Substitutions in a minibinder against an Acidovorax DUF7716 protein

A surface that mixes acidic and basic side chains with exposed nonpolar ones poses a problem of balance: a partner must cover it while compensating every charged group that it takes away from water. The site studied here is such a surface, on a DUF7716 domain-containing protein from an unclassified Acidovorax, and the binder is a helical protein of 88 residues. All structures and outcomes are computed predictions, and none has been checked by experiment.

Target sequence, possibly one domain of the protein: MKNTVTFKQAIEDIEENEGWLYCNTTEKPDENSAAFFYKADLELSPAEEKETRDEFKKSGFQPYLTKEDIEDVIFNLEEQVENPTFNEKLKAIRYFHENDAFIEMDK

Starting binder sequence: MEKSKEEIKEELERARRARKAFKPILKRLVELFEEAKGDPEMQKAVVAIAAFLYDAAKENYPELGLSESLVAEAGLVLVDMEEEVENQ

Co-folded model of the target and the binder:
């Protein structure tokens, strides 16, 4: 059984998490989307890691972004916006996932 | 033993650059493998390069600034390629 949190909780607790953020949607997660982090175990073979990812997919969860991607997005956003709100972070994170680029809030 | 604020920032920036370099390399290997359909010798060559990349990343990832998540992703790419070659 995989314990999930909300997407908002996952982002707010980002410093306490590691690995890939999995979400129950592949398109535009919102604050209430079910999510969890999974850290790969490099002692397992790549084939064993693939089995784990396939089991998550059977449960409806796909990898969204890594912890590091999300931290990079938030760091970039904080250089543009003082004390960004969660909604501003959500917009920037979605933008990065969709465009493989950092959002420009002034434009 | 404590690092200055400036040293920590520099390490984070180097890690970010390493991640930005690693992802396109991995994507390009997948593209080359797909372009080589119908050419099994070329596909085997791409698999050998992907295997080398995975092994090097796994052995050196802290010093390269790569996360365990990215190393594992390289391994998943390798397994997918190996399975396709075996199932011709």
């Amino acid at each position: 059984m995989k314990n999930t949190v909300t997407f908002k909780q996952a982002i707010e607790d980002i410093e306490e998490n590691e690995g890939w953020l999995y979400c129950n949607t592949t398109e535009k997660p919102d604050e209430n989307s079910a999510a969890f982090f999974y850290k790969a175990d490099l002692e397992l073979s790549p084939a064993e890691e693939k089995e784990t990812r396939d089991e998550f997919k059977k449960s409806g969860f796909q990898p969204y972004l890594t912890k590091e991607d999300i931290e990079d997005v938030i760091f970039n956003l904080e250089e543009q916006v003082e004390n960004p709100t969660f909604n501003e972070k959500l917009k920037a994170i979605r933008y990065f996932h969709e465009n493989d680029a950092f959002i420009e809030m002034d434009k | 033993m404590e690092k200055s604020k400036e040293e920590i920032k520099e390490e984070l920036e180097r890690a970010r650059r390493a991640r930005k370099a690693f992802k396109p390399i991995l994507k390009r290997l997948v593209e080359l493998f797909e372009e080589a359909k119908g050419d099994p010798e070329m596909q085997k060559a791409v698999v050998a390069i992907a295997a080398f990349l995975y092994d090097a990343a796994k052995e050196n990832y802290p010093e390269l600034g790569l996360s365990e998540s990215l190393v594992a992703e390289a391994g998943l790419v390798l397994v997918d390629m190996e399975e396709e070659v075996e199932n011709q």

Each mutant is made from, and compared with, the parent sequence, meaning the best design so far. Substitutions always refer to the binder.

The predicted binding call for S69D, in helix 3, is a gain. The serine only grazes target G19, W20 and T66. The aspartate rests against target G19, W20 and K39, forms a salt bridge with that lysine and takes a hydrogen bond from the backbone of target A40. These interactions seem to outweigh the nearby like charge of target E68 and the losses elsewhere: the hydrogen bond from binder K58 to the target L42 backbone, and the salt bridge from binder E83 to target K50. S69D is carried forward.

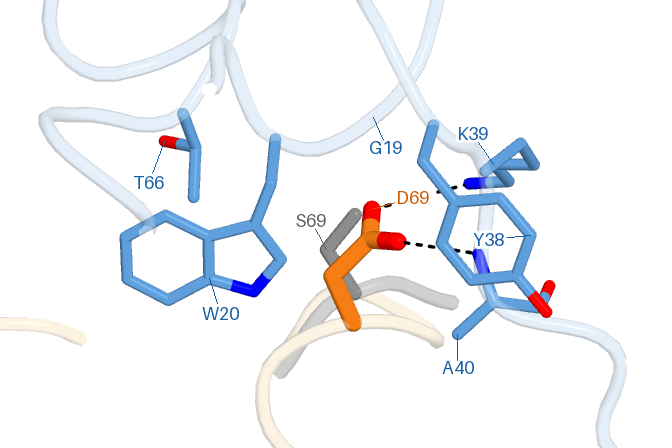
S69D with target G19, W20, Y38, K39, A40 and T66, showing the old side chain in gray, the new one in orange and target residues in blue. These views use one predicted model apiece and draw its polar contacts as dashes; the text counts only contacts that most of the models share.

R16F/D80E likely favors complex formation, according to the prediction. In helix 1, the phenylalanine lies against target D72 and F102, as the arginine does in the parent sequence, and may be a better nonpolar partner for the target's ring. In helix 3, the glutamate touches target K50 without the salt bridge that the aspartate makes. Neither substitution is tested alone, so the gain belongs to the pair, and both join the parent sequence.

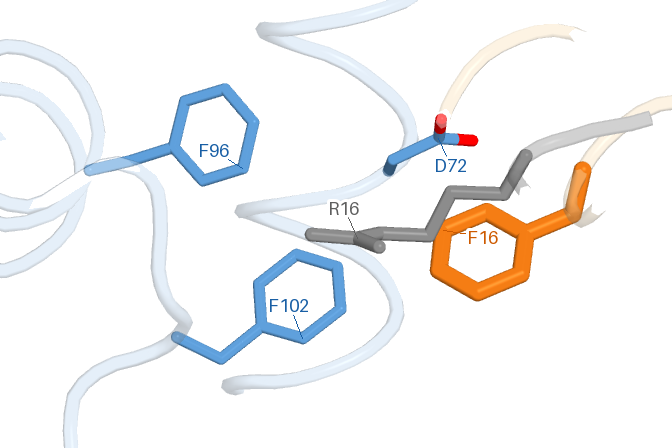
R16F with target D72, F96 and F102.

Put simply, V71R is expected to make this binder stick to the target much less tightly. The valine, in helix 3, sits against target L42, whereas the mutant has no reliable bound arrangement. A long, charged side chain is probably a poor replacement for a compact nonpolar one beside a leucine. The parent sequence keeps V71.

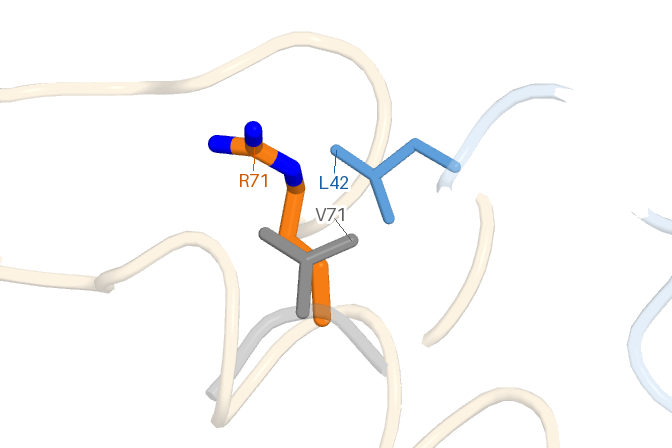
V71R beside target L42.

After Y54Q, in helix 2, the binder is predicted to lose affinity relative to the parent sequence. The tyrosine lies against target P46, and the glutamine finds no lasting contact with the target. Aromatic rings often pair well with proline rings, and a flexible amide presumably offers no comparable surface. The substitution is dropped.

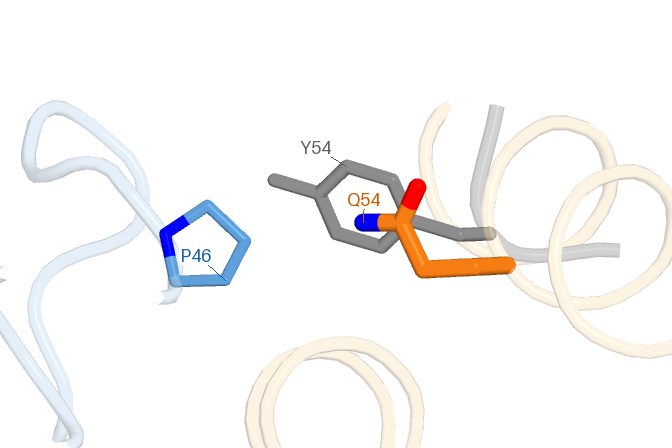
Y54Q beside target P46.

The modelled interface after D69S is plausibly less stable. The restored serine touches target T66, but gives up the salt bridge to target K39, the hydrogen bond to the target A40 backbone and the packing against target G19 and W20. Binder E68 also stops packing against target K39. New contacts from binder K9 to target F75 and E79, and from binder S67 to target E68, apparently do not compensate. This reversal agrees with the S69D result, and the aspartate stays.

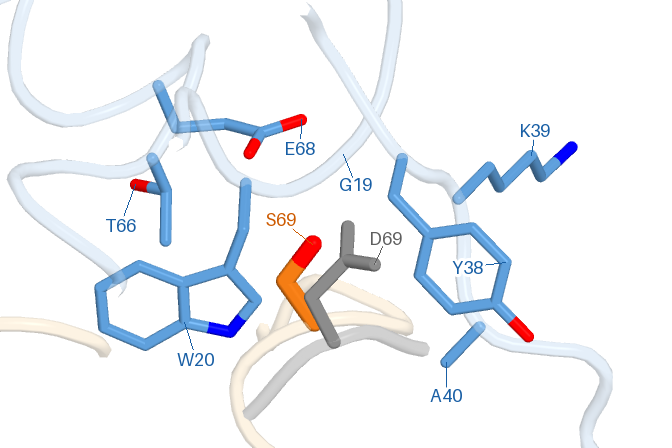
D69S with target G19, W20, Y38, K39, A40, T66 and E68.

For E68P, at the start of helix 3, the computed binding call is a loss. The binder's glutamate leans on target K39 and L42 and pairs with the lysine's charge. Proline retains the L42 contact alone, and the neighboring salt bridge from binder D69 to target K39 disappears too. Leaving that lysine without its acidic partners probably costs more than binder F16 recovers by reaching target F96. The parent sequence is unchanged.

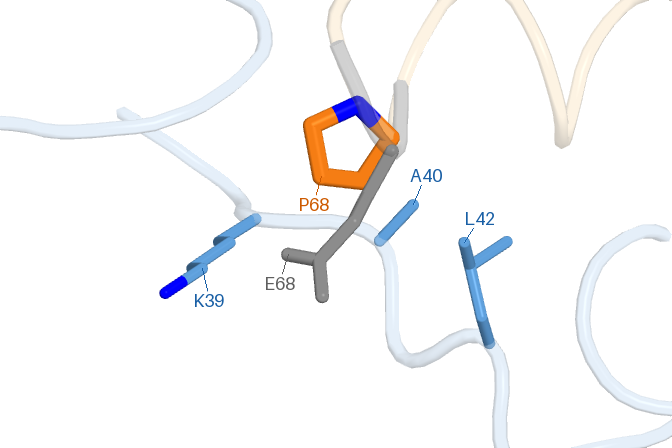
E68P with target K39, A40 and L42.

D69Y/L76V, both in helix 3, is predicted to strongly disfavor complex formation. The tyrosine touches target W20 but lacks the aspartate's bonds to target K39 and the A40 backbone. The valine keeps the leucine's partners, target E49, K50 and R53. The contacts point toward binder position 69 as the larger problem, although a cost from the shorter, beta-branched valine cannot be excluded. Neither substitution is kept.

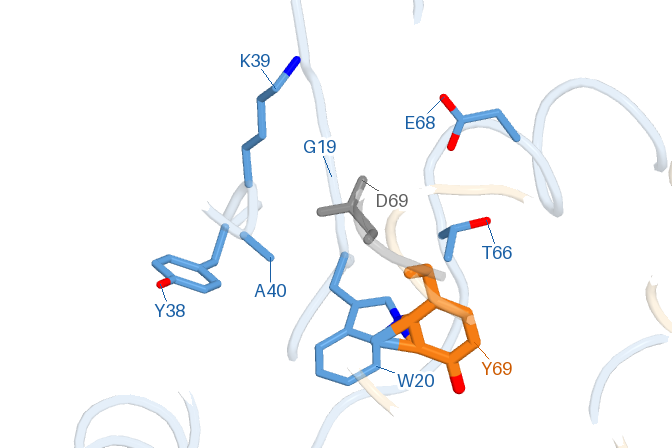
D69Y with target G19, W20, Y38, K39, A40, T66 and E68.

In plain terms, L76A is expected to loosen the binder's hold on the target. The leucine spans target E49, K50 and R53, while alanine reaches only K50. Those charged residues have nonpolar stems, which a larger aliphatic side chain probably covers better. Binder D69 and L70 gain contacts with target W20, and binder V79 with target K50, but binder E68 loses its packing against target K39. The leucine is retained.

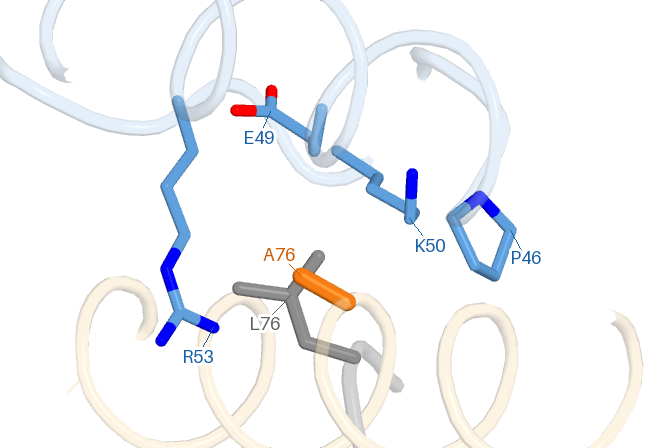
L76A with target P46, E49, K50 and R53.

After E68G, the binder shows lower computed affinity than the parent sequence. Glycine only skims target L42 and has no side chain to supply the glutamate's packing and salt bridge with target K39. Flexible glycine and rigid proline both lose here, which suggests that the missing glutamate side chain is the common cause. Binder E68 remains.

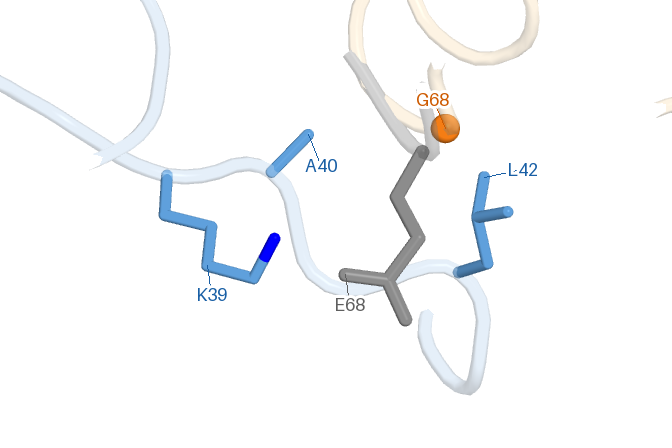
E68G with target K39, A40 and L42.

The predicted interface after Y54M is plausibly far less stable. With the tyrosine gone from target P46, the binder cannot be placed on the target with confidence. Since neither polar glutamine nor nonpolar methionine stands in for it, the ring's shape probably matters, although the contacts do not explain why methionine fares worse. Y54 stays in the parent sequence.

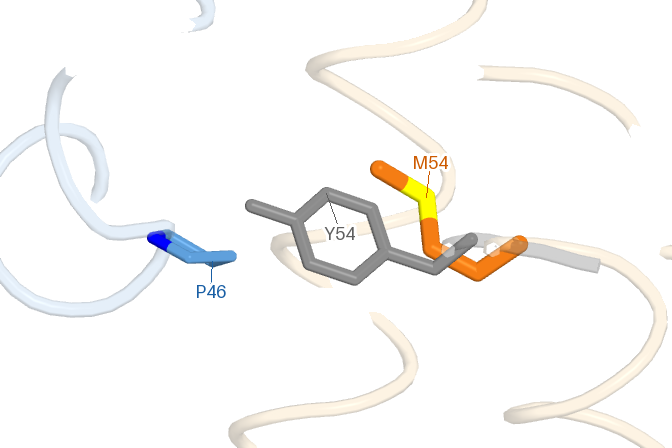
Y54M beside target P46.

The modelled binding call for F16I, in helix 1, is a large gain. Isoleucine keeps the phenylalanine's contacts with target D72 and F102 and adds target F75. A turn away on either side, binder L12 now meets target F75 and binder K20 meets target F102. The smaller, branched side chain may let the helix settle more closely against these aromatic residues, enough to offset binder E13 approaching the like charge of target E79. F16I is carried forward.

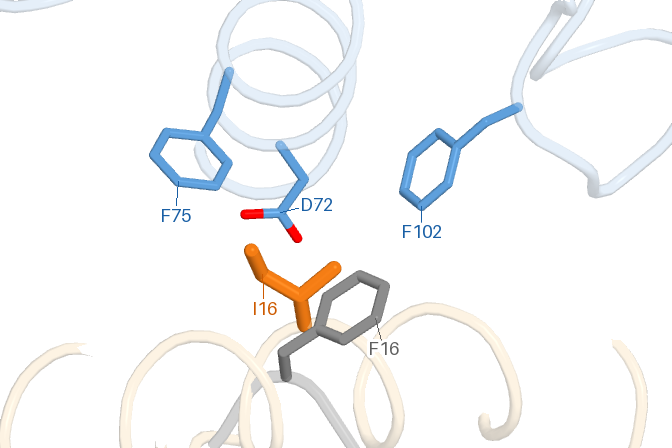
F16I with target D72, F75 and F102.

By the prediction, K23E likely disfavors complex formation to a large degree. The lysine, in helix 1, forms a salt bridge with target D69, and the mutant yields no trustworthy complex. Reversing the charge would remove that attraction and point a carboxylate at an acidic stretch of the target, so repulsion is a reasonable explanation. The binder keeps its lysine.

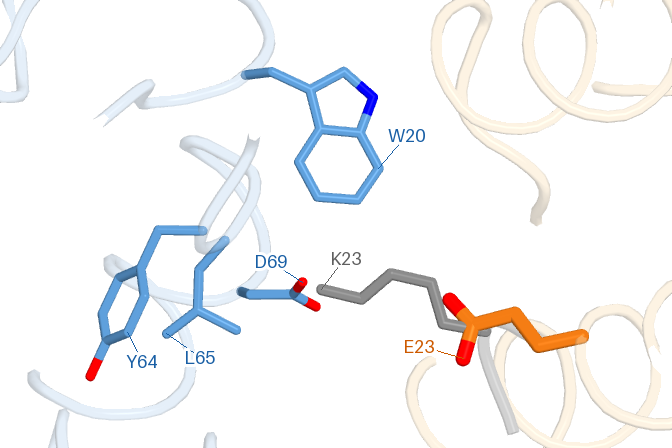
K23E with target W20, Y64, L65 and D69.

Put simply, Y61G is predicted to make the binder stick far less tightly. This helix 2 tyrosine rests on target L42, whereas glycine makes no persistent contact. A new contact between binder S67 and target E68 does not rescue the mutant. Uncovering the leucine is a likely cost, and glycine may also weaken the helix. The substitution is discarded.

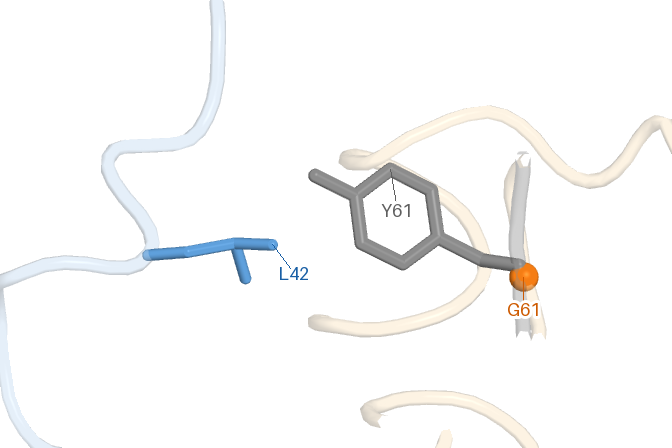
Y61G beside target L42.

After P24V/D69N, the binder is expected to show a large loss in affinity relative to the parent sequence. In helix 1, valine does not sustain the proline's contact with target D100. In helix 3, asparagine hydrogen bonds to target E68 and the G19 backbone, in place of the aspartate's bonds to target K39 and the A40 backbone. Binder I16 also leaves target F75 and binder K20 leaves target F102, while binder K9 and S67 pick up contacts. The result fits a need for negative charge at binder position 69, but the rearranged helix 1 contacts could matter as much. Both substitutions are dropped.

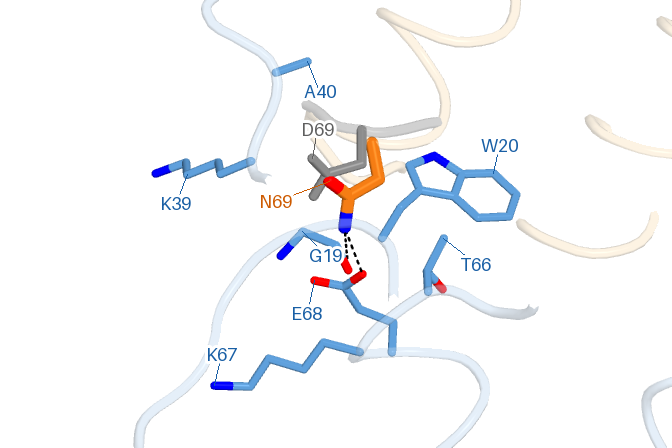
D69N with target G19, W20, K39, A40, T66, K67 and E68.

With L70S/G75V, both in helix 3, the computed interface is plausibly much less stable. In the parent sequence, L70 just brushes target T66 and G75 just brushes target P46. The mutant has no dependable placement, so contacts cannot settle the cause. Valine may crowd the target's proline, or serine may weaken the binder's own packing. The parent sequence stands.

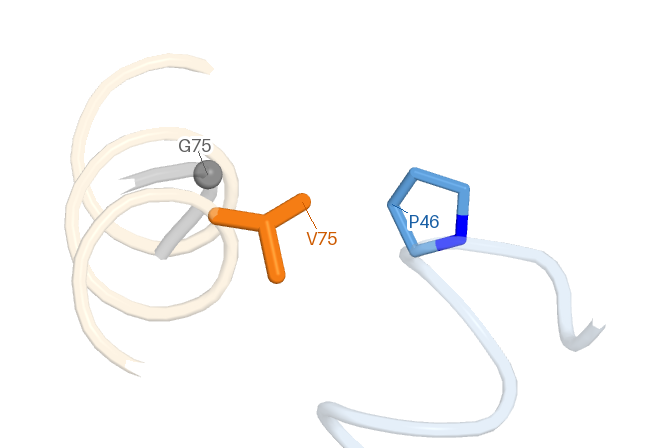
G75V beside target P46.

The predicted binding call for R19H/G75I is a large loss. Binder R19, in helix 1, lies along target E68 and forms a salt bridge with target D72, which a shorter, mostly neutral histidine is unlikely to reproduce. Isoleucine adds bulk near target P46. No convincing bound structure emerges, and either substitution could be responsible, so neither is kept.

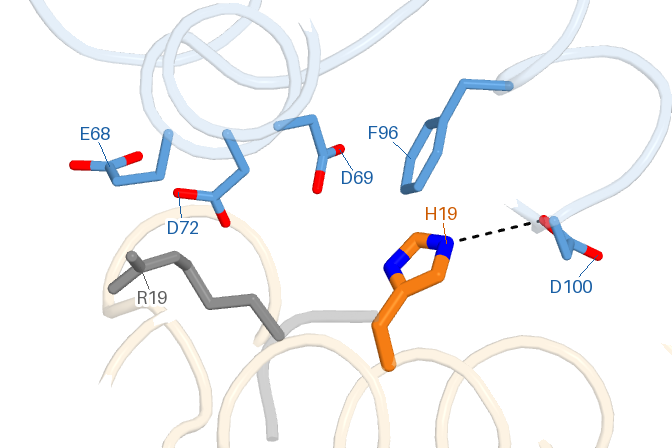
R19H with target E68, D69, D72, F96 and D100.

The best design overall is R16I/S69D/D80E relative to the start. Its interface is modelled with confidence, and its predicted binding is far better than that of the starting design.

Final binder sequence: MEKSKEEIKEELERAIRARKAFKPILKRLVELFEEAKGDPEMQKAVVAIAAFLYDAAKENYPELGLSEDLVAEAGLVLVEMEEEVENQ

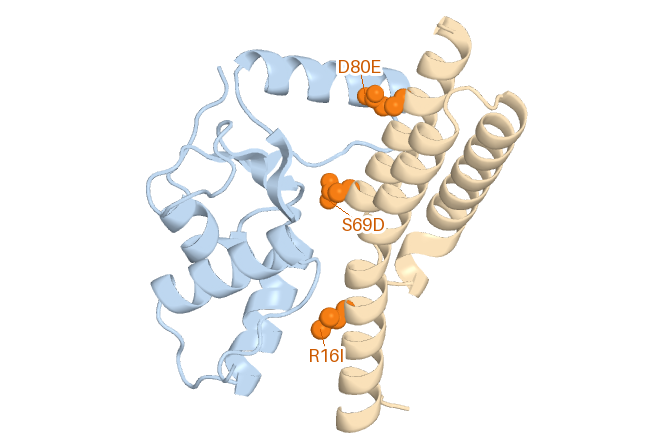
The final complex, with the target in pale blue, the binder in pale orange and the side chains that differ from the start as orange spheres.

On binder helix 1, the predictions favor a branched aliphatic residue at position 16, with isoleucine preferred to phenylalanine against target F75 and F102. They also favor positive charge facing the target's acids, most clearly binder K23 opposite target D69. Binder R19 and K27 pair with target D72 and D100, though neither is tested alone. On helix 2, they favor tyrosines at positions 54 and 61, covering target P46 and L42. On helix 3, they favor acids at positions 68 and 69 around target K39, a compact nonpolar residue at 71 against target L42, and a leucine-sized one at 76 across target E49 and K50.

The predictions argue against an acid at binder position 23, a bulky charge at 71, removal of those helix 2 rings or of the acids around target K39, and trimming position 76 to alanine. Keeping glycine at binder position 75 is prudent, although larger residues there are seen only alongside another substitution.